A binder for bovine Required for excision 1-B domain-containing protein must cover a largely helical patch of aromatic and aliphatic side chains while accommodating the charged groups around it. Burying hydrocarbon is generally favorable, but stripping water from an unpaired charge is costly.

Target sequence: MITAEAASESTVPAVPGDTAATGVPEHEELVWPWKDAPIRELVQRIHQLQAERAQAFRRLEEGHRQYLSSGPPYDFPRYRSTVHEVTQVFAAASREVLAVEAELAGPRAQPLLASHVRSLQQLEETRLTTVALLQLMGTPELTGQEDSLQMHQLKMKVIKTMEAISEVLQDLRFDAESAE

Starting minibinder, 73 residues: MSELERQLIRNEELLKQVKAQLKEVEEEIARLGDTDFKPNFELIFLKMMKGIAKRRIKQLKKLVAEERAANGQ

Here is the predicted structure of the unmutated complex.
Amino acid sequence: MITAEAASESTVPAVPGDTAATGVPEHEELVWPWKDAPIRELVQRIHQLQAERAQAFRRLEEGHRQYLSSGPPYDFPRYRSTVHEVTQVFAAASREVLAVEAELAGPRAQPLLASHVRSLQQLEETRLTTVALLQLMGTPELTGQEDSLQMHQLKMKVIKTMEAISEVLQDLRFDAESAE
Amino acid sequence: MSELERQLIRNEELLKQVKAQLKEVEEEIARLGDTDFKPNFELIFLKMMKGIAKRRIKQLKKLVAEERAANGQ
């Protein structure tokens, strides 16, 4: 489905720009794919990307649990393979989130919405690095004597970061309705 | 074998294990990371692990040296 479809399939971008013969510069095919999409669809895509991130975090947590149960000796190559796989998901999600931010800030002239998306991206970066540190600090051969205060602080940081993400997503939804 | 000797053997073995993990991490960083291509999560994760392992190795080296002295070595 396509759109709005279709009464206006030709407004689907071109995709359009998918041919040099149209007079569109060849690099136009790198144009933002939702250039005609209403703001509600841009925001819906943010929520879809958050669901993809959530799945990748579950995969990462499962990989760490499997790593801890694999040893000694521990199966680091398998854990690293999991990290590699989720990295692709996180990288792709980040590229799209930043593209949505740029579309909102520029062509759509929606700086408030764009600021929410930027805050979301910064919080997700903090979440990811904090989760990584928490996993590594919970790795027996690397930690020696467990620092339970540091572990508690990291767990609390993950929780607070996720709460802030939820709040930003609520703000995004509310303000997007006002901007329609 | 005394408890001090068992502790030294455990810590010598642990030091060897963490050194091997550090070597693996450094090899993976080299395989991934020497482009101007931008940091991704995997590279950040491995660099974080590298730093943690280096600190652990320093800690274990000090502990092994103290335990060797206590065991008369």

All structures and substitution effects here come from computational prediction, not measurement.

Initially, the binder's second helix lays F41, F45, M48, M49 and I52 across the nonpolar patch. On its first helix, Q21 hydrogen-bonds to target Y67 and E141, and E28 forms a salt bridge with target R80.

## Trial 1: Positions 45 and 48

F45→W with M48→V leaves predicted affinity about the same. Tryptophan adds contacts with target F76 and R80 and a hydrogen bond to Y79, while valine no longer reaches target T129. Binder Q21 loses its hydrogen bonds, so gains and losses may cancel. The starting sequence remains the working design.

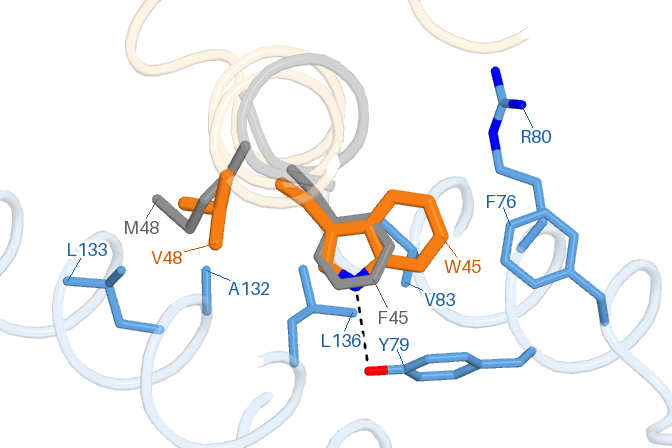
F45→W and M48→V near target Y79 and L136, with old side chains gray, new ones orange and target residues blue. Only one of the repeated predictions is pictured each time, with dashes for its possible hydrogen bonds; only those that persist from model to model count as bonds in the text.

## Trial 2: Positions 40 and 49

N40→T with M49→D is predicted to be severely damaging. N40 touched target T87, and M49 lay against target F76, L136 and L142. The variant cannot be placed reliably, but introducing a carboxylate among those nonpolar residues is a plausible cause.

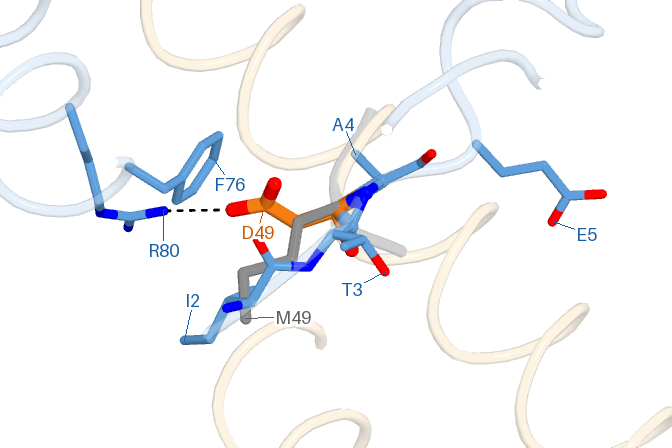
M49→D near target I2, F76 and R80, with the old binder overlaid on the new pose.

## Trial 3: Position 38

With K38→F, predicted affinity increases slightly. The lysine, early in the second helix, had no consistent partner, whereas phenylalanine meets target L98, probably burying extra nonpolar surface. This becomes the working design.

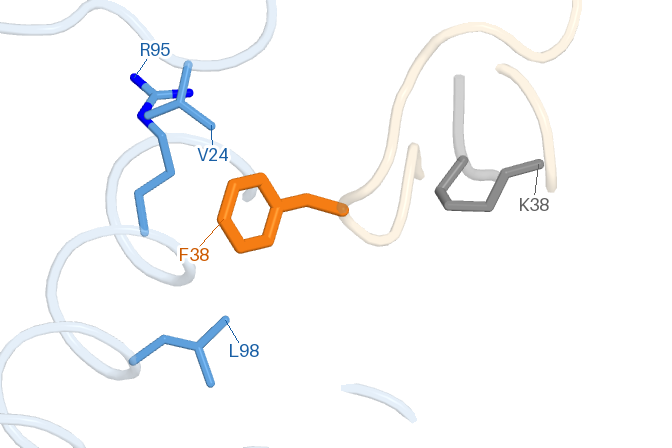
K38→F near target V24, R95 and L98, with the old binder overlaid on the new pose.

## Trial 4: Positions 21 and 39

Q21→F with P39→A is strongly disfavored by the calculation. The ring reaches target F76 and L142 but cannot reproduce glutamine's hydrogen bonds. Alanine gives up proline's contact with target E125 and only grazes T87 and A91. Either change could be responsible.

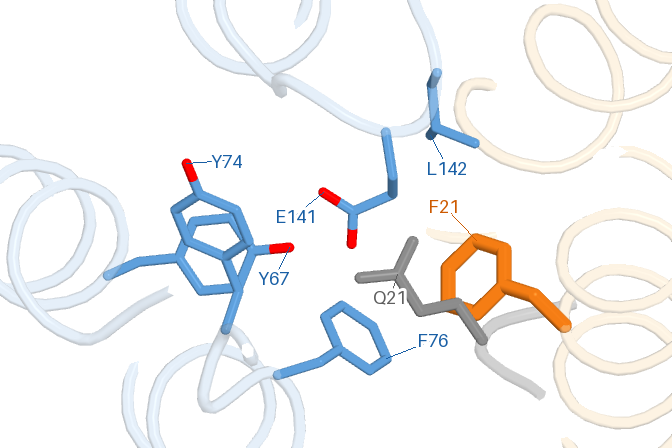
Q21→F among target Y67, F76, E141 and L142.

## Trial 5: Position 21

Q21→Y alone is predicted to diminish binding. Tyrosine keeps a hydrogen bond to target E141 but loses the one to Y67, and binder F38 leaves target L98. The smaller amide appears to fit this arrangement better.

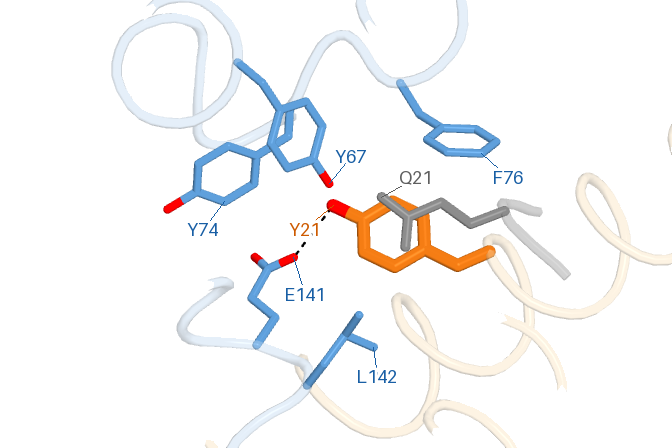
Q21→Y near target Y67 and E141.

## Trial 6: Positions 28 and 41

The variant carrying E28→Y and F41→Q is predicted to bind more weakly. Tyrosine trades the salt bridge for packing against target F76 and R80. F41 filled a pocket lined by target L60, V83, V86, T87, F90, L128 and A132; glutamine retains only T87 and L128, and the binder shifts. Both losses may contribute.

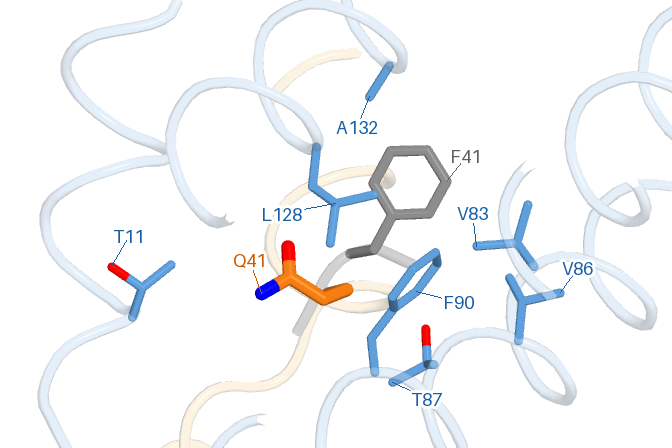
F41→Q near target V83, T87, F90 and L128.

## Trial 7: Positions 18 and 24

After V18→N and E24→Q, predicted affinity decreases sharply. On the first helix, V18 touched target E141, while E24 contacted target F76 and paired with R80. A neutral amide cannot keep that salt bridge, but without a dependable model of the complex the cause remains uncertain.

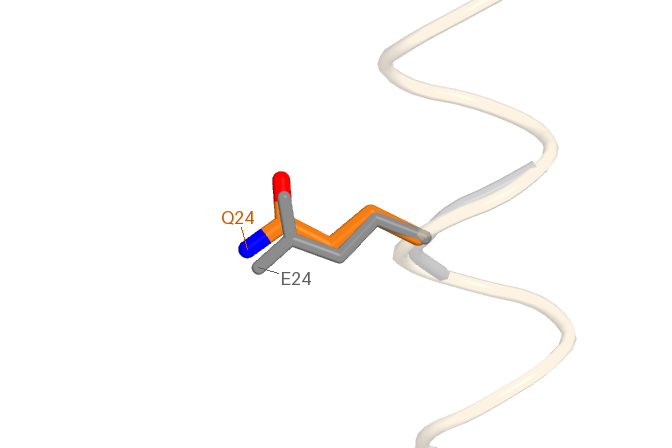
E24→Q, with the old binder overlaid on the new pose and no target residue close enough to draw.

## Trial 8: Positions 42 and 52

E42→D with I52→F is probably disfavored by the calculation. The shorter aspartate keeps a hydrogen bond to target H84 and pairs with R80, but loses V83 and the backbone hydrogen bond with T87. Phenylalanine gains target L133, M137 and T143 while leaving L142. Their effects cannot be separated here.

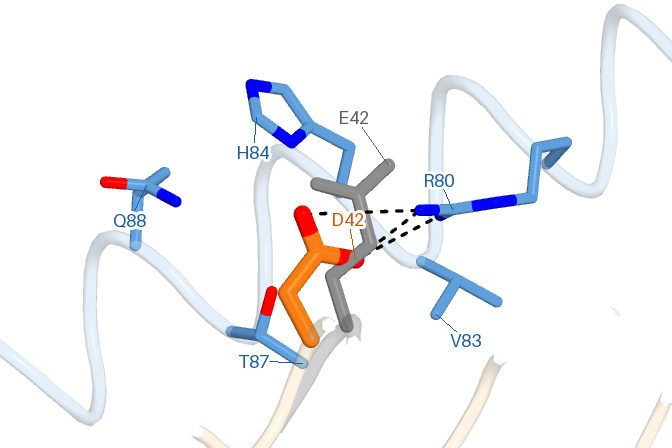
E42→D beside target R80, V83, H84 and T87.

## Trial 9: Positions 41 and 56

F41→L with R56→A is predicted to diminish binding greatly. Leucine stays in the pocket but misses target V86 and T87. Alanine loses arginine's hydrogen bond to the target E141 backbone and its contact with L142. The binder shifts, perhaps because its second helix is loosened at two distant points.

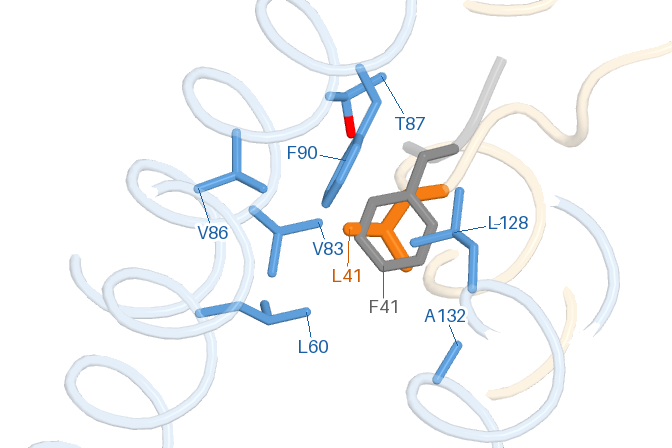
F41→L among target L60, V86, T87 and F90.

## Trial 10: Positions 21 and 39

Combining Q21→Y with P39→A is predicted to be highly damaging. Tyrosine contacts target E141 without a hydrogen bond, and alanine again abandons target E125. The decline exceeds that for Q21→Y alone, suggesting that removing the rigid proline adds a cost in this setting.

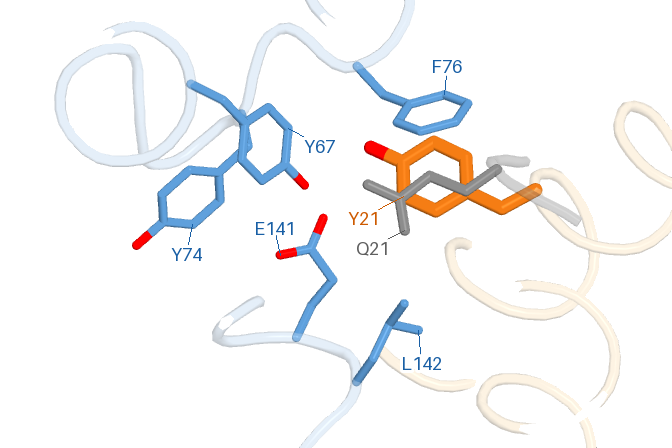
Q21→Y near target Y67, F76 and E141.

## Trial 11: Position 12

E12→K is predicted to be tolerated, with no clear gain. Neither side chain has a lasting contact with the target, which probably explains why reversing the charge matters little. The working design still carries only K38→F.

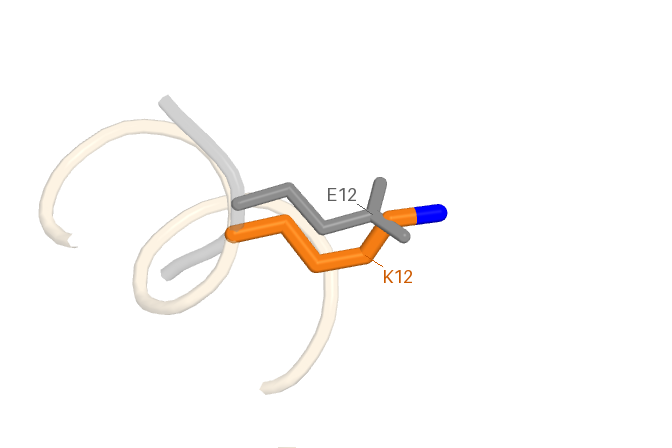
E12→K, with no target residue close enough to draw.

## Trial 12: Positions 28 and 42

E28→F with E42→Q is predicted to boost binding. Phenylalanine surrenders the salt bridge to target R80 without finding a steady partner. Glutamine, as long as glutamate, preserves the contacts with target V83, H84 and T87.

The binder repositions: its R10 and N11 now engage target E141, while its Q21 releases target Y67 and E141. Removing two negative charges may encourage this arrangement, although the local contacts do not explain the gain. Both substitutions enter the working design.

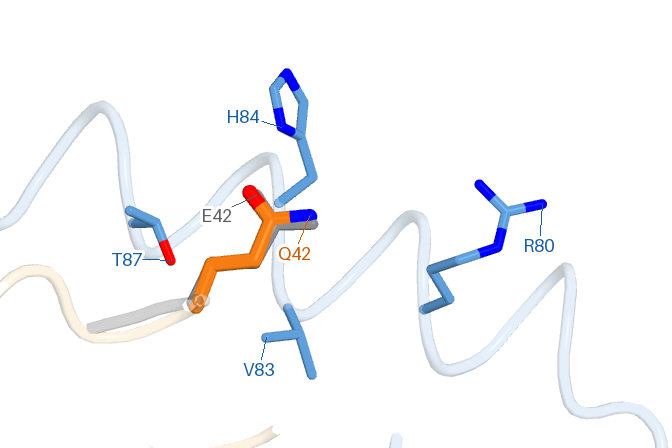
E42→Q beside target R80, V83, H84 and T87.

## Trial 13: Positions 39 and 52

With P39→A and I52→F, the design is predicted to bind slightly more tightly. Alanine again leaves target E125. Phenylalanine keeps isoleucine's contacts with target L136, M137 and L142 and adds L133 and T143, while binder M49 gains target Y67 and Y79. Broader packing may explain the gain. Both substitutions are carried forward, and their earlier appearance in less successful pairs suggests that context matters.

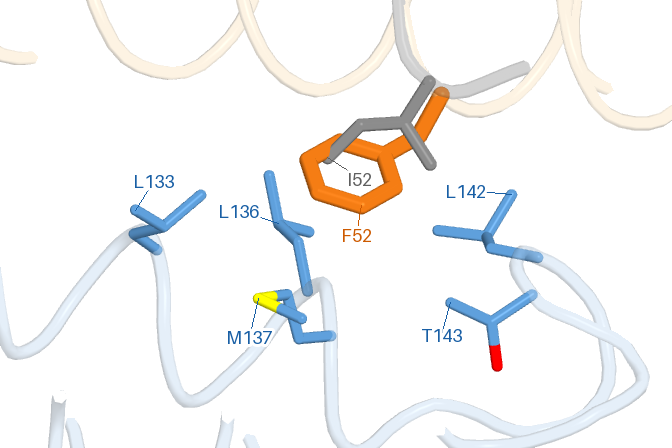
I52→F among target L133, L136, M137, L142 and T143.

## Trial 14: Position 48

M48→F makes little difference to predicted affinity. The ring keeps target A132 and gains T129 and L133 but loses L136, apparently an even exchange. The working design retains methionine.

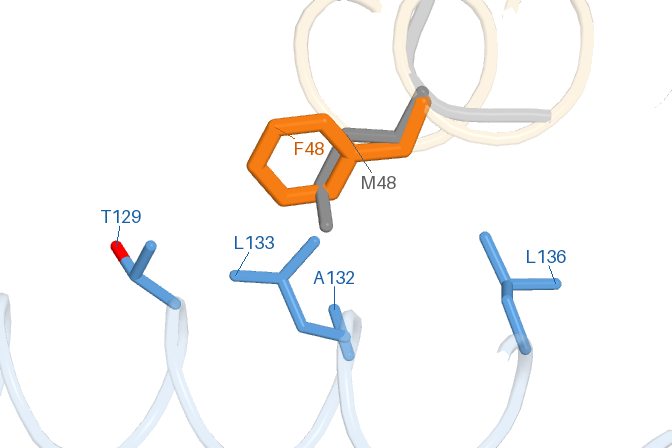
M48→F near target T129, A132, L133 and L136.

## Trial 15: Positions 21 and 52

Q21→M with F52→I is roughly neutral in the calculation. Methionine lies against target F76 and R80 as glutamine did, without the hydrogen bond to R80. Isoleucine gives up target L133 and T143. Neither that bond nor the ring seems essential, but the working design is unchanged.

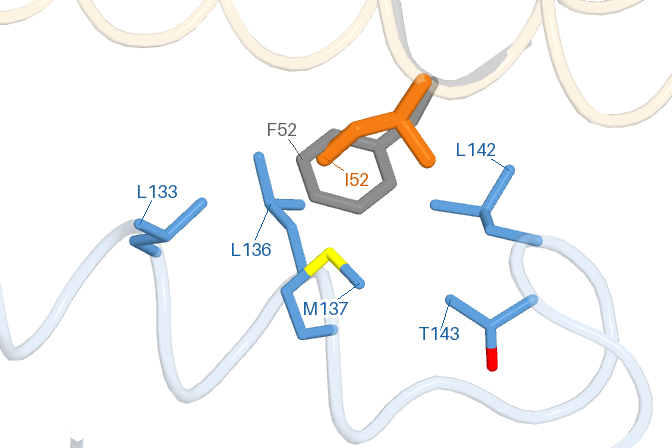
F52→I near target L133, L136, L142 and T143.

## Trial 16: Positions 17 and 37

Predicted affinity holds about level with Q17→M and F37→Q. Methionine preserves the contact with target F76. F37 rested on target E125 and L128, whereas glutamine hydrogen-bonds to the E125 backbone and T129, possibly offsetting the lost packing. Neither substitution is kept.

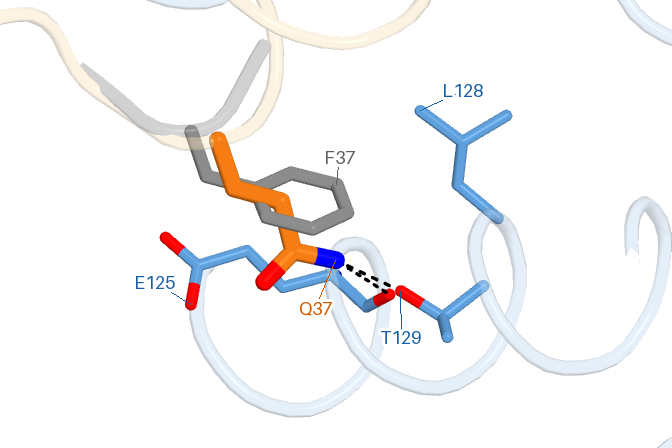
F37→Q beside target E125, L128 and T129.

## Trial 17: Positions 38 and 45

F38→L with F45→I is heavily disfavored by the calculation. By now F38 contacts target F90, S94, E124, E125 and L128, and F45 covers target Y79, V83 and L136. Smaller, branched side chains may fill these sites poorly, though the variant yields no trustworthy structure to confirm it.

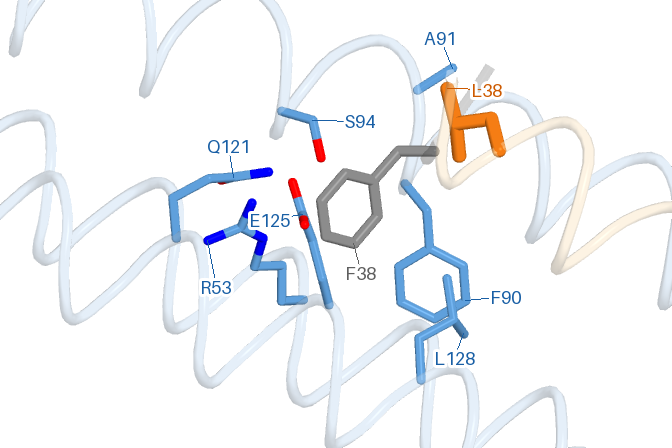
F38→L near target F90, S94, E125 and L128.

## What the target wants

The best design comes from trial 13 and carries E28→F, K38→F, P39→A, E42→Q and I52→F. Its interface is confidently modelled, and it is predicted to bind far more tightly than the start.

Final sequence: MSELERQLIRNEELLKQVKAQLKEVEEFIARLGDTDFFANFQLIFLKMMKGFAKRRIKQLKKLVAEERAANGQ

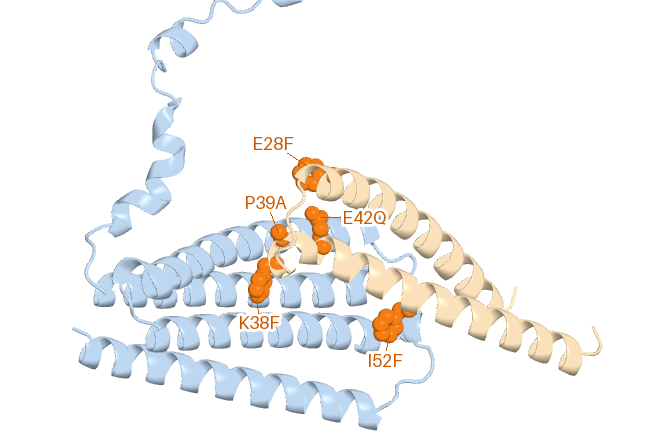
The final complex, with the target pale blue, the binder pale orange and side chains that differ from the start as orange spheres.

The predictions favor a continuous hydrophobic face on the binder's second helix: F38 and F41 around target F90 and L128, F45 and M49 against target Y79 and L136, and a bulky nonpolar residue at 52 beside target M137 and L142. They also favor polar partners at the rim, with Q42 long enough to hydrogen-bond to target H84 and T87, and R10 and N11 engaging target E141. Binder L14, Q17, V18 and Q21 cover target F76. Binder positions 12, 17, 37 and 48 appear more permissive.

The calculations argue against a charge at binder position 49, shrinking the rings at 38, 41 and 45, truncating R56, and changing V18 and E24 to amides, although each warning rests on paired substitutions. They also disfavor an aromatic residue at 21, at least while that position faces target Y67 and E141.